# Tuning a nanobody against a YdhG-like protein

The starting design was a 124-residue nanobody modelled against a YdhG-like domain-containing protein from Eubacteriales, engaging it with all three CDR loops and part of the framework.

Target: MEKLRGLILDCSPDITEKISWGMATFVLNGNLVHFSSQKRHLGFHPTPSAIKAFADQLGEYSYSKGTVQFPYDKPMPYDPIRKMVLFRVEEQQKK

Starting nanobody: QVQLQESGGGLEQAGDSLRLSCAASGLLDEDDIIGWFRQAPGKEREFVAYILVIDDSTYYTNSVKGRFTISRDNAKNTVYLQMNSLKPEDTAVYYCARRDLDGDSDDDDEYTYWGQGTQVTVSS

Numbering is sequential along each chain, not by an antibody scheme. All structures and effects on binding were computed, not measured.

The nanobody cupped target Trp21 with Ile33, Phe37, Phe47, Tyr50, Ala97 and Arg99. Alongside, its Leu101 lay across target Met23, His34 and His45. The rim was polar: CDR1 met target Ser64 and Thr67, CDR2 bonded to target Gln38 and Gln69, and CDR3 aspartates paired with target Lys18 and Lys95.

## Step 1: p.Gly35Ser

Serine replaced Gly35 of CDR1, which had grazed target Trp21. Predicted binding was weaker, and the starting design remained the current lead. The variant could not be placed reliably; perhaps there was too little room for a side chain so near the tryptophan.

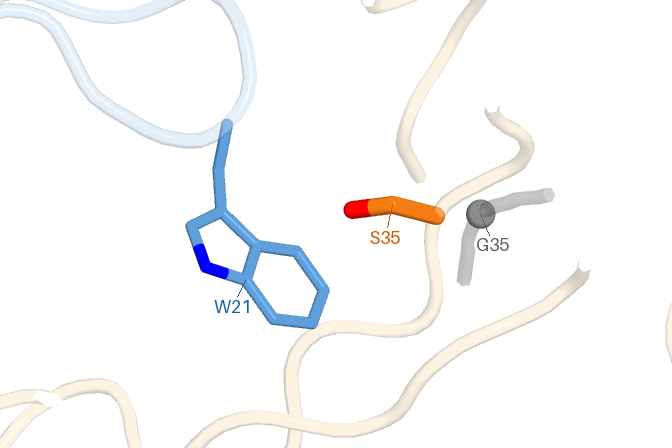
The p.Gly35Ser site beside target Trp21, with the old residue gray, the new orange and the target blue. Dashes in these pictures mark polar contacts in a single prediction; the text follows the consensus of the predictions, so the two can differ.

## Step 2: p.Glu30Asp/p.Arg99Lys/p.Asp106Thr

Before these mutations, Glu30 rested on target Ser64, Asp106 on target Gly30, and Arg99 on target Trp21 while bonding to target Ser20. The predicted loss was large, and no dependable pose emerged. Lysine kept the charge but lacked arginine's flat, hydrogen-bonding guanidinium group, a possible cause that this combination could not isolate.

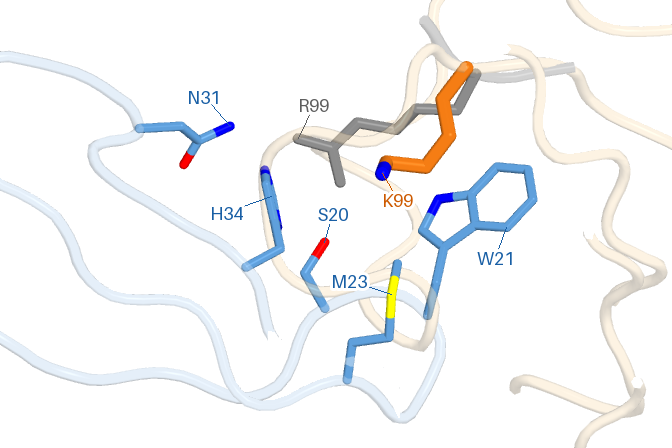
The p.Arg99Lys mutation laid onto the earlier pose, with target Ser20, Trp21 and His34.

## Step 3: p.Glu30Gly/p.Ser57Arg/p.Leu101Gln

This step altered Glu30 beside target Ser64, Ser57 against target Gln38, and Leu101 over target Met23, His34 and His45. Predicted binding was much weaker, leaving the pose uncertain. A polar amide may have suited the methionine and histidine faces poorly, although the other mutations could equally have contributed.

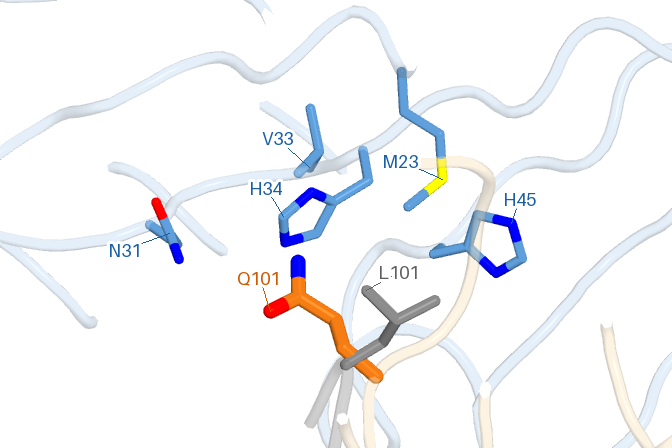
The p.Leu101Gln mutation laid onto the earlier pose, with target Met23, His34 and His45.

## Step 4: p.Arg98Ile

Arg98 in CDR3, only marginally in touch with target Trp21, became isoleucine. Predicted affinity hardly moved, and the mutation was not kept. Isoleucine was just as peripheral, suggesting that the interface did not need this charge.

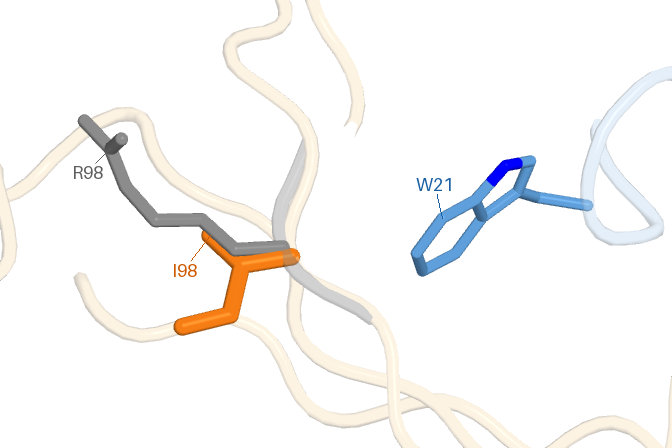
The p.Arg98Ile site with target Trp21.

## Step 5: p.Asp104Ser

Asp104 had held target Lys95 through a salt bridge and a backbone hydrogen bond. With serine, predicted binding was about the same, so the current lead stood. Ser104 made no lasting contact, but the binder's Asp106 took over the salt bridge, which probably compensated.

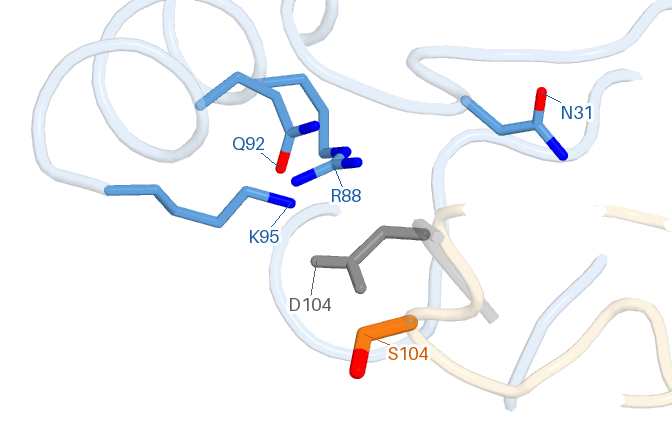
The p.Asp104Ser site with target Asn31, Arg88, Gln92 and Lys95.

## Step 6: p.Leu52Tyr/p.Arg99Lys/p.Asp106Glu

Leu52 had skimmed target Ser36, Gln38 and His45, Arg99 had engaged target Ser20 and Trp21, and Asp106 had met target Gly30. Replacing them was expected to reduce affinity sharply. No trustworthy pose remained. Lys99 had now appeared in two large losses, which made it a suspect, though never tested alone.

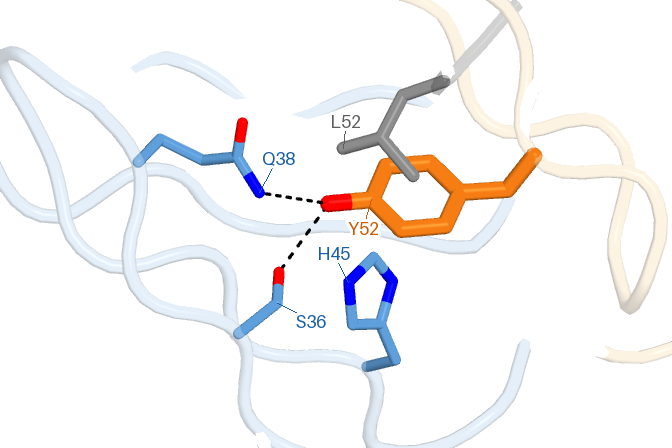
The p.Leu52Tyr site with target Ser36, Gln38 and His45.

## Step 7: p.Tyr50Asp

Aspartate replaced Tyr50 of CDR2, which had covered target Trp21 and Met23 and hydrogen-bonded to target Gln38. A large predicted loss followed. The complex could not be modelled with confidence, but the likely cost was exchanging a broad aromatic surface for a short, charged group beside nonpolar residues.

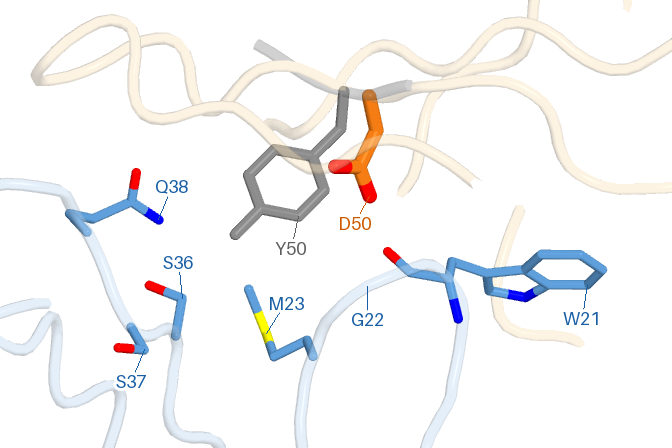
The p.Tyr50Asp site with target Trp21, Met23 and Gln38.

## Step 8: p.Tyr59Ala

Tyr59, lying against target Gly22, was cut back to alanine. Predicted binding was essentially unchanged, and tyrosine stayed. The contact disappeared, while the binder's Glu30 gained a bond to the backbone of target Lys65. This ring appeared far more dispensable than that of Tyr50.

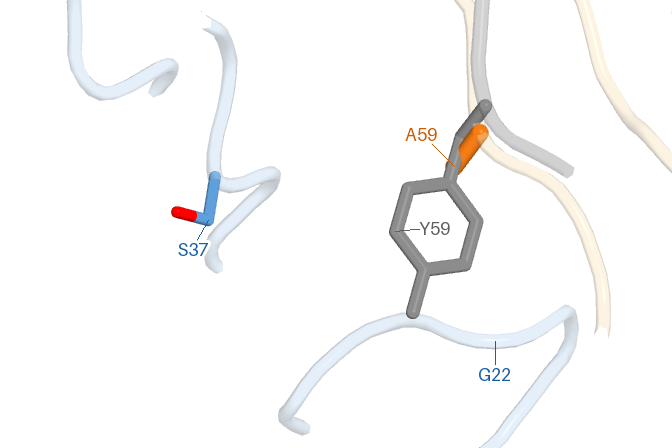
The p.Tyr59Ala site with target Gly22 and Ser37.

## Step 9: p.Ile33Val/p.Ile34Met/p.Ile54Val

Ile33 had pressed on target Trp21 and Met23, Ile34 had scarcely reached that tryptophan, and Ile54 had leaned on target Thr67. Predicted binding was stronger, and this variant became the current lead. The replacements kept the same partners. Elsewhere, Arg99 gained hydrogen bonds to target Thr25 and the backbone of target Ser20, and Glu30 to the backbone of target Lys65. The smaller valines may have let the loops settle better, but no single mutation could be credited.

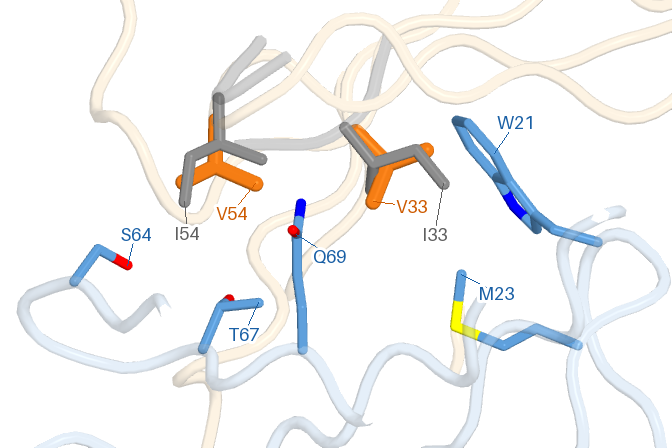
The p.Ile33Val/p.Ile54Val sites with target Trp21, Met23 and Thr67.

## Step 10: p.Leu52Phe/p.Tyr59Phe/p.Asp106Gly

In the current lead, Leu52 brushed target Met23, Ser36 and His45, and Tyr59 covered target Gly22. Asp106 touched target Val27 and Gly30, its backbone bonding to target Lys18. The mutations left predicted affinity level and were not adopted. Phe52 fitted more closely, also reaching target Gln38, Phe59 kept its partner, and Gly106 bonded to target Asn31. Losing the Asp104 salt bridge and some Arg99 bonds may have offset those additions.

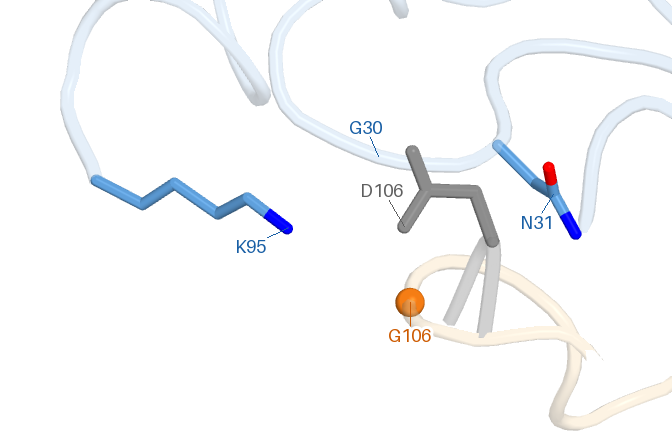
The p.Asp106Gly site with target Gly30, Asn31 and Lys95, the old binder laid onto the new pose.

## Step 11: p.Asp102Asn/p.Ser105Gly/p.Tyr111Ile

Within CDR3, Asp102 had sat on target Pro48, while Tyr111 and the Ser105 backbone had bonded to target Asn31. The combination gave a predicted gain and became the current lead. Asn102 stayed on the proline, but Gly105 and Ile111 made only glancing contacts, and the Asp104 salt bridge was lost. In CDR1, Asp31 gained bonds to target Ser64 and Thr67, so the benefit may have been indirect; the local contacts did not explain it.

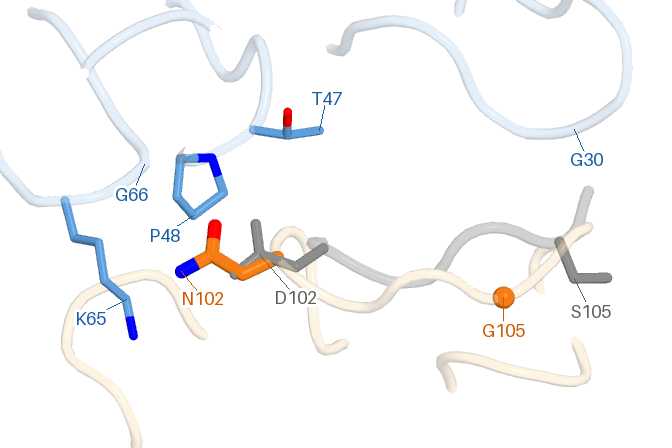
The p.Ser105Gly/p.Asp102Asn sites with target Gly30, Thr47 and Pro48.

## Step 12: p.Thr112Ile

Thr112, at the fringe of target Trp21, became isoleucine. The change was expected to reduce affinity and was dropped. Ile112 actually sat more closely against the tryptophan, so the contacts left the loss unexplained.

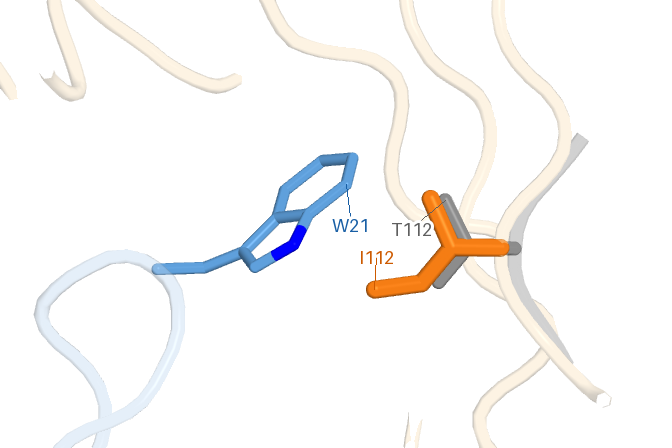
The p.Thr112Ile site with target Trp21.

## Step 13: p.Arg99Asp

This mutation reversed the charge of Arg99, which by then bonded to target Ser20, Thr25 and His34 while lying against target Trp21. Predicted binding weakened. Asp99 still touched the tryptophan but made none of those hydrogen bonds, suggesting that arginine's reach and donor groups mattered, consistent with the lysine variants.

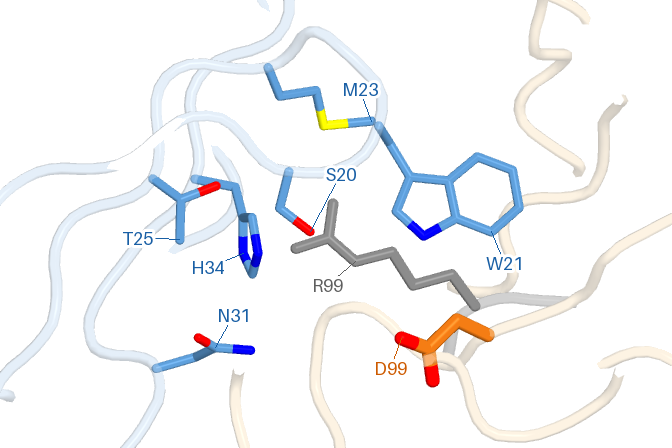
The p.Arg99Asp site with target Ser20, Trp21, Thr25 and His34.

## Step 14: p.Ser57Asn/p.Thr58Ile/p.Ala97Leu

Ser57 and, more faintly, Thr58 had touched target Gln38, while Ala97 had lined the pocket for target Trp21. The result was a predicted loss. The nanobody shifted, Asn57 met target Thr67, and CDR1 lost contacts with target Ser64 and Lys65. The bulkier Leu97, still against the tryptophan, may have forced the move, though its effect was not isolated.

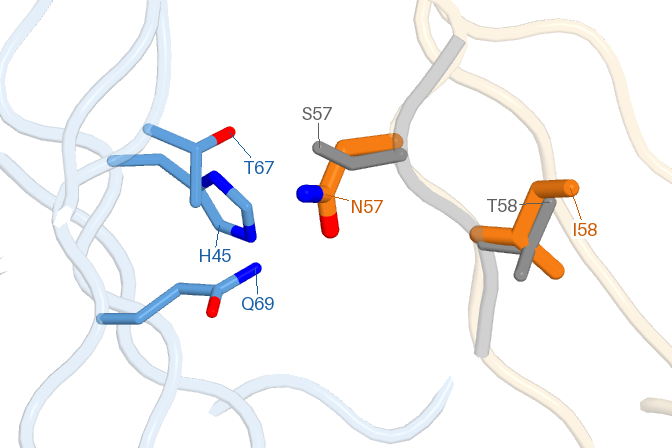
The p.Ser57Asn/p.Thr58Ile sites with target His45, Thr67 and Gln69, the old binder laid onto the new pose.

## Step 15: p.Tyr50Phe/p.Asp107Ser/p.Thr112Val

Tyr50 had combined ring packing with a bond to target Gln38; Asp107 and Thr112 had lightly touched target Asn31 and Trp21, respectively. Predicted binding came out weaker. Phe50 preserved the packing without the bond, Ser107 had no stable partner, and Val112 closed on the tryptophan. Either the missing hydroxyl or another nonpolar residue at position 112 could plausibly have been responsible.

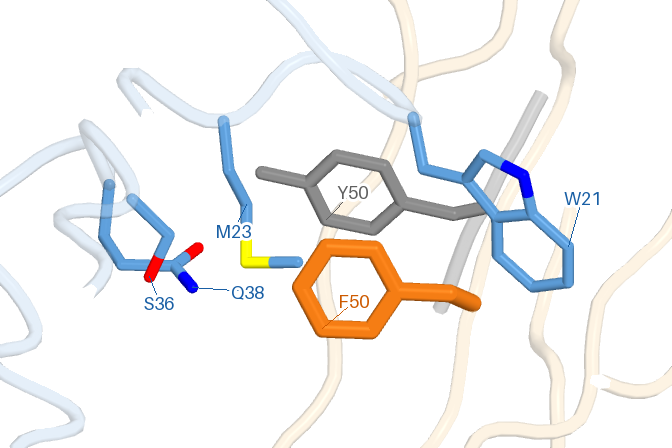
The p.Tyr50Phe site with target Trp21, Met23, Ser36 and Gln38.

## Step 16: p.Gly103Asp

Aspartate replaced Gly103, a CDR3 residue with no persistent target contact. The mutation was expected to enhance affinity and joined the current lead. Asp103 only grazed target Asn31. Elsewhere, contacts formed with target Gly22, Lys65 and Thr67, while others with target Ser64 and Gly66 lapsed. A less flexible loop or attraction to the target's lysines might have helped, but no direct contact accounted for the gain.

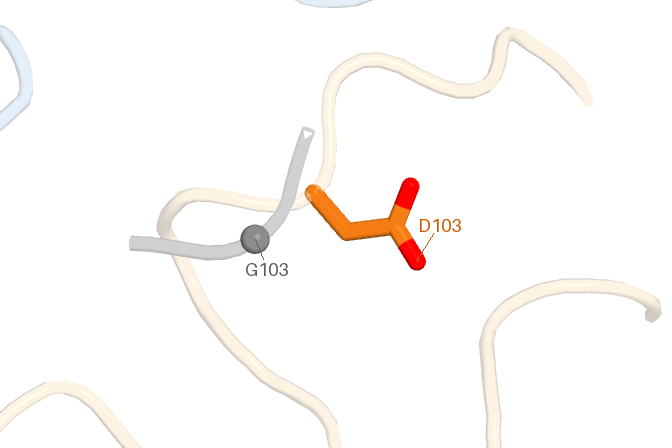
The p.Gly103Asp site, with no target residue near enough to draw.

## Step 17: p.Asp31Arg/p.Ser57Phe/p.Thr58Ser

Asp31 had formed a salt bridge with target Lys65, while Ser57 and the Thr58 backbone had engaged target Gln38. No appreciable change in binding was predicted, and the current lead stood. In a shifted pose, Arg31 lost contact, Glu30 took over the lysine, and Ser58 kept the backbone bond. Phe57 spread across target Gly43, His45, Thr67 and Gln69, perhaps balancing what CDR1 gave up.

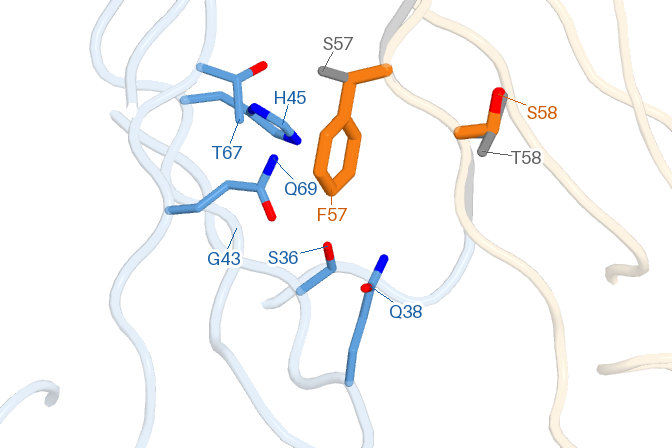
The p.Ser57Phe/p.Thr58Ser sites with target Gln38, His45, Thr67 and Gln69, the old binder laid onto the new pose.

## Step 18: p.Tyr59Phe

This mutation removed the hydroxyl from Tyr59, which rested on target Gly22. Predicted affinity held steady, and the mutation was left out. Phenylalanine made the same contact, agreeing with the earlier sign that little depended on this side chain.

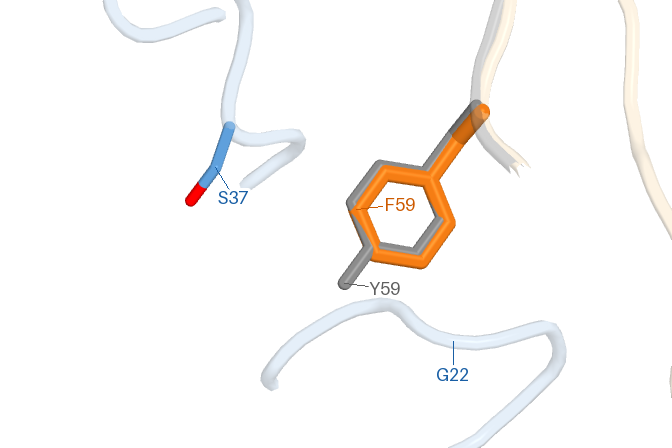
The p.Tyr59Phe site with target Gly22 and Ser37.

## The final design and what the target favored

The best design came from step 16 and carried p.Ile33Val/p.Ile34Met/p.Ile54Val/p.Asp102Asn/p.Gly103Asp/p.Ser105Gly/p.Tyr111Ile. Its interface was confidently modelled, and its predicted binding was far stronger than at the start.

Final nanobody: QVQLQESGGGLEQAGDSLRLSCAASGLLDEDDVMGWFRQAPGKEREFVAYILVVDDSTYYTNSVKGRFTISRDNAKNTVYLQMNSLKPEDTAVYYCARRDLNDDGDDDDEITYWGQGTQVTVSS

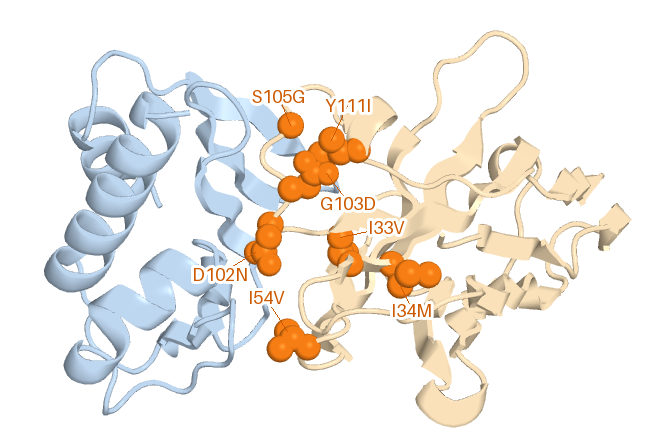
The final complex, with the target pale blue, the nanobody pale orange and the mutated side chains as orange spheres.

The predictions favored a snug pocket around target Trp21 and Met23, built from the binder's Val33, Phe37, Phe47, Tyr50, Ala97 and Leu101. Single mutations supported glycine at binder position 35, tyrosine at 50, threonine at 112, and arginine at 99, reaching target Ser20 and His34.

Around that pocket, the preferred design had an acidic rim: Asp29 and Asp31 faced target Lys65, Asp104 target Lys95, and Asp108 target Lys18. Neighboring acids could sometimes stand in for one another, and aspartate was favored over glycine at binder position 103. Binder positions 59 and 98 tolerated the changes tried.

The predictions argued against aspartate at binder positions 50 or 99, serine at 35 and isoleucine at 112. Lysine at 99, glutamine at 101, leucine at 97 and phenylalanine at 50 also looked worth avoiding, though each was seen only alongside other mutations.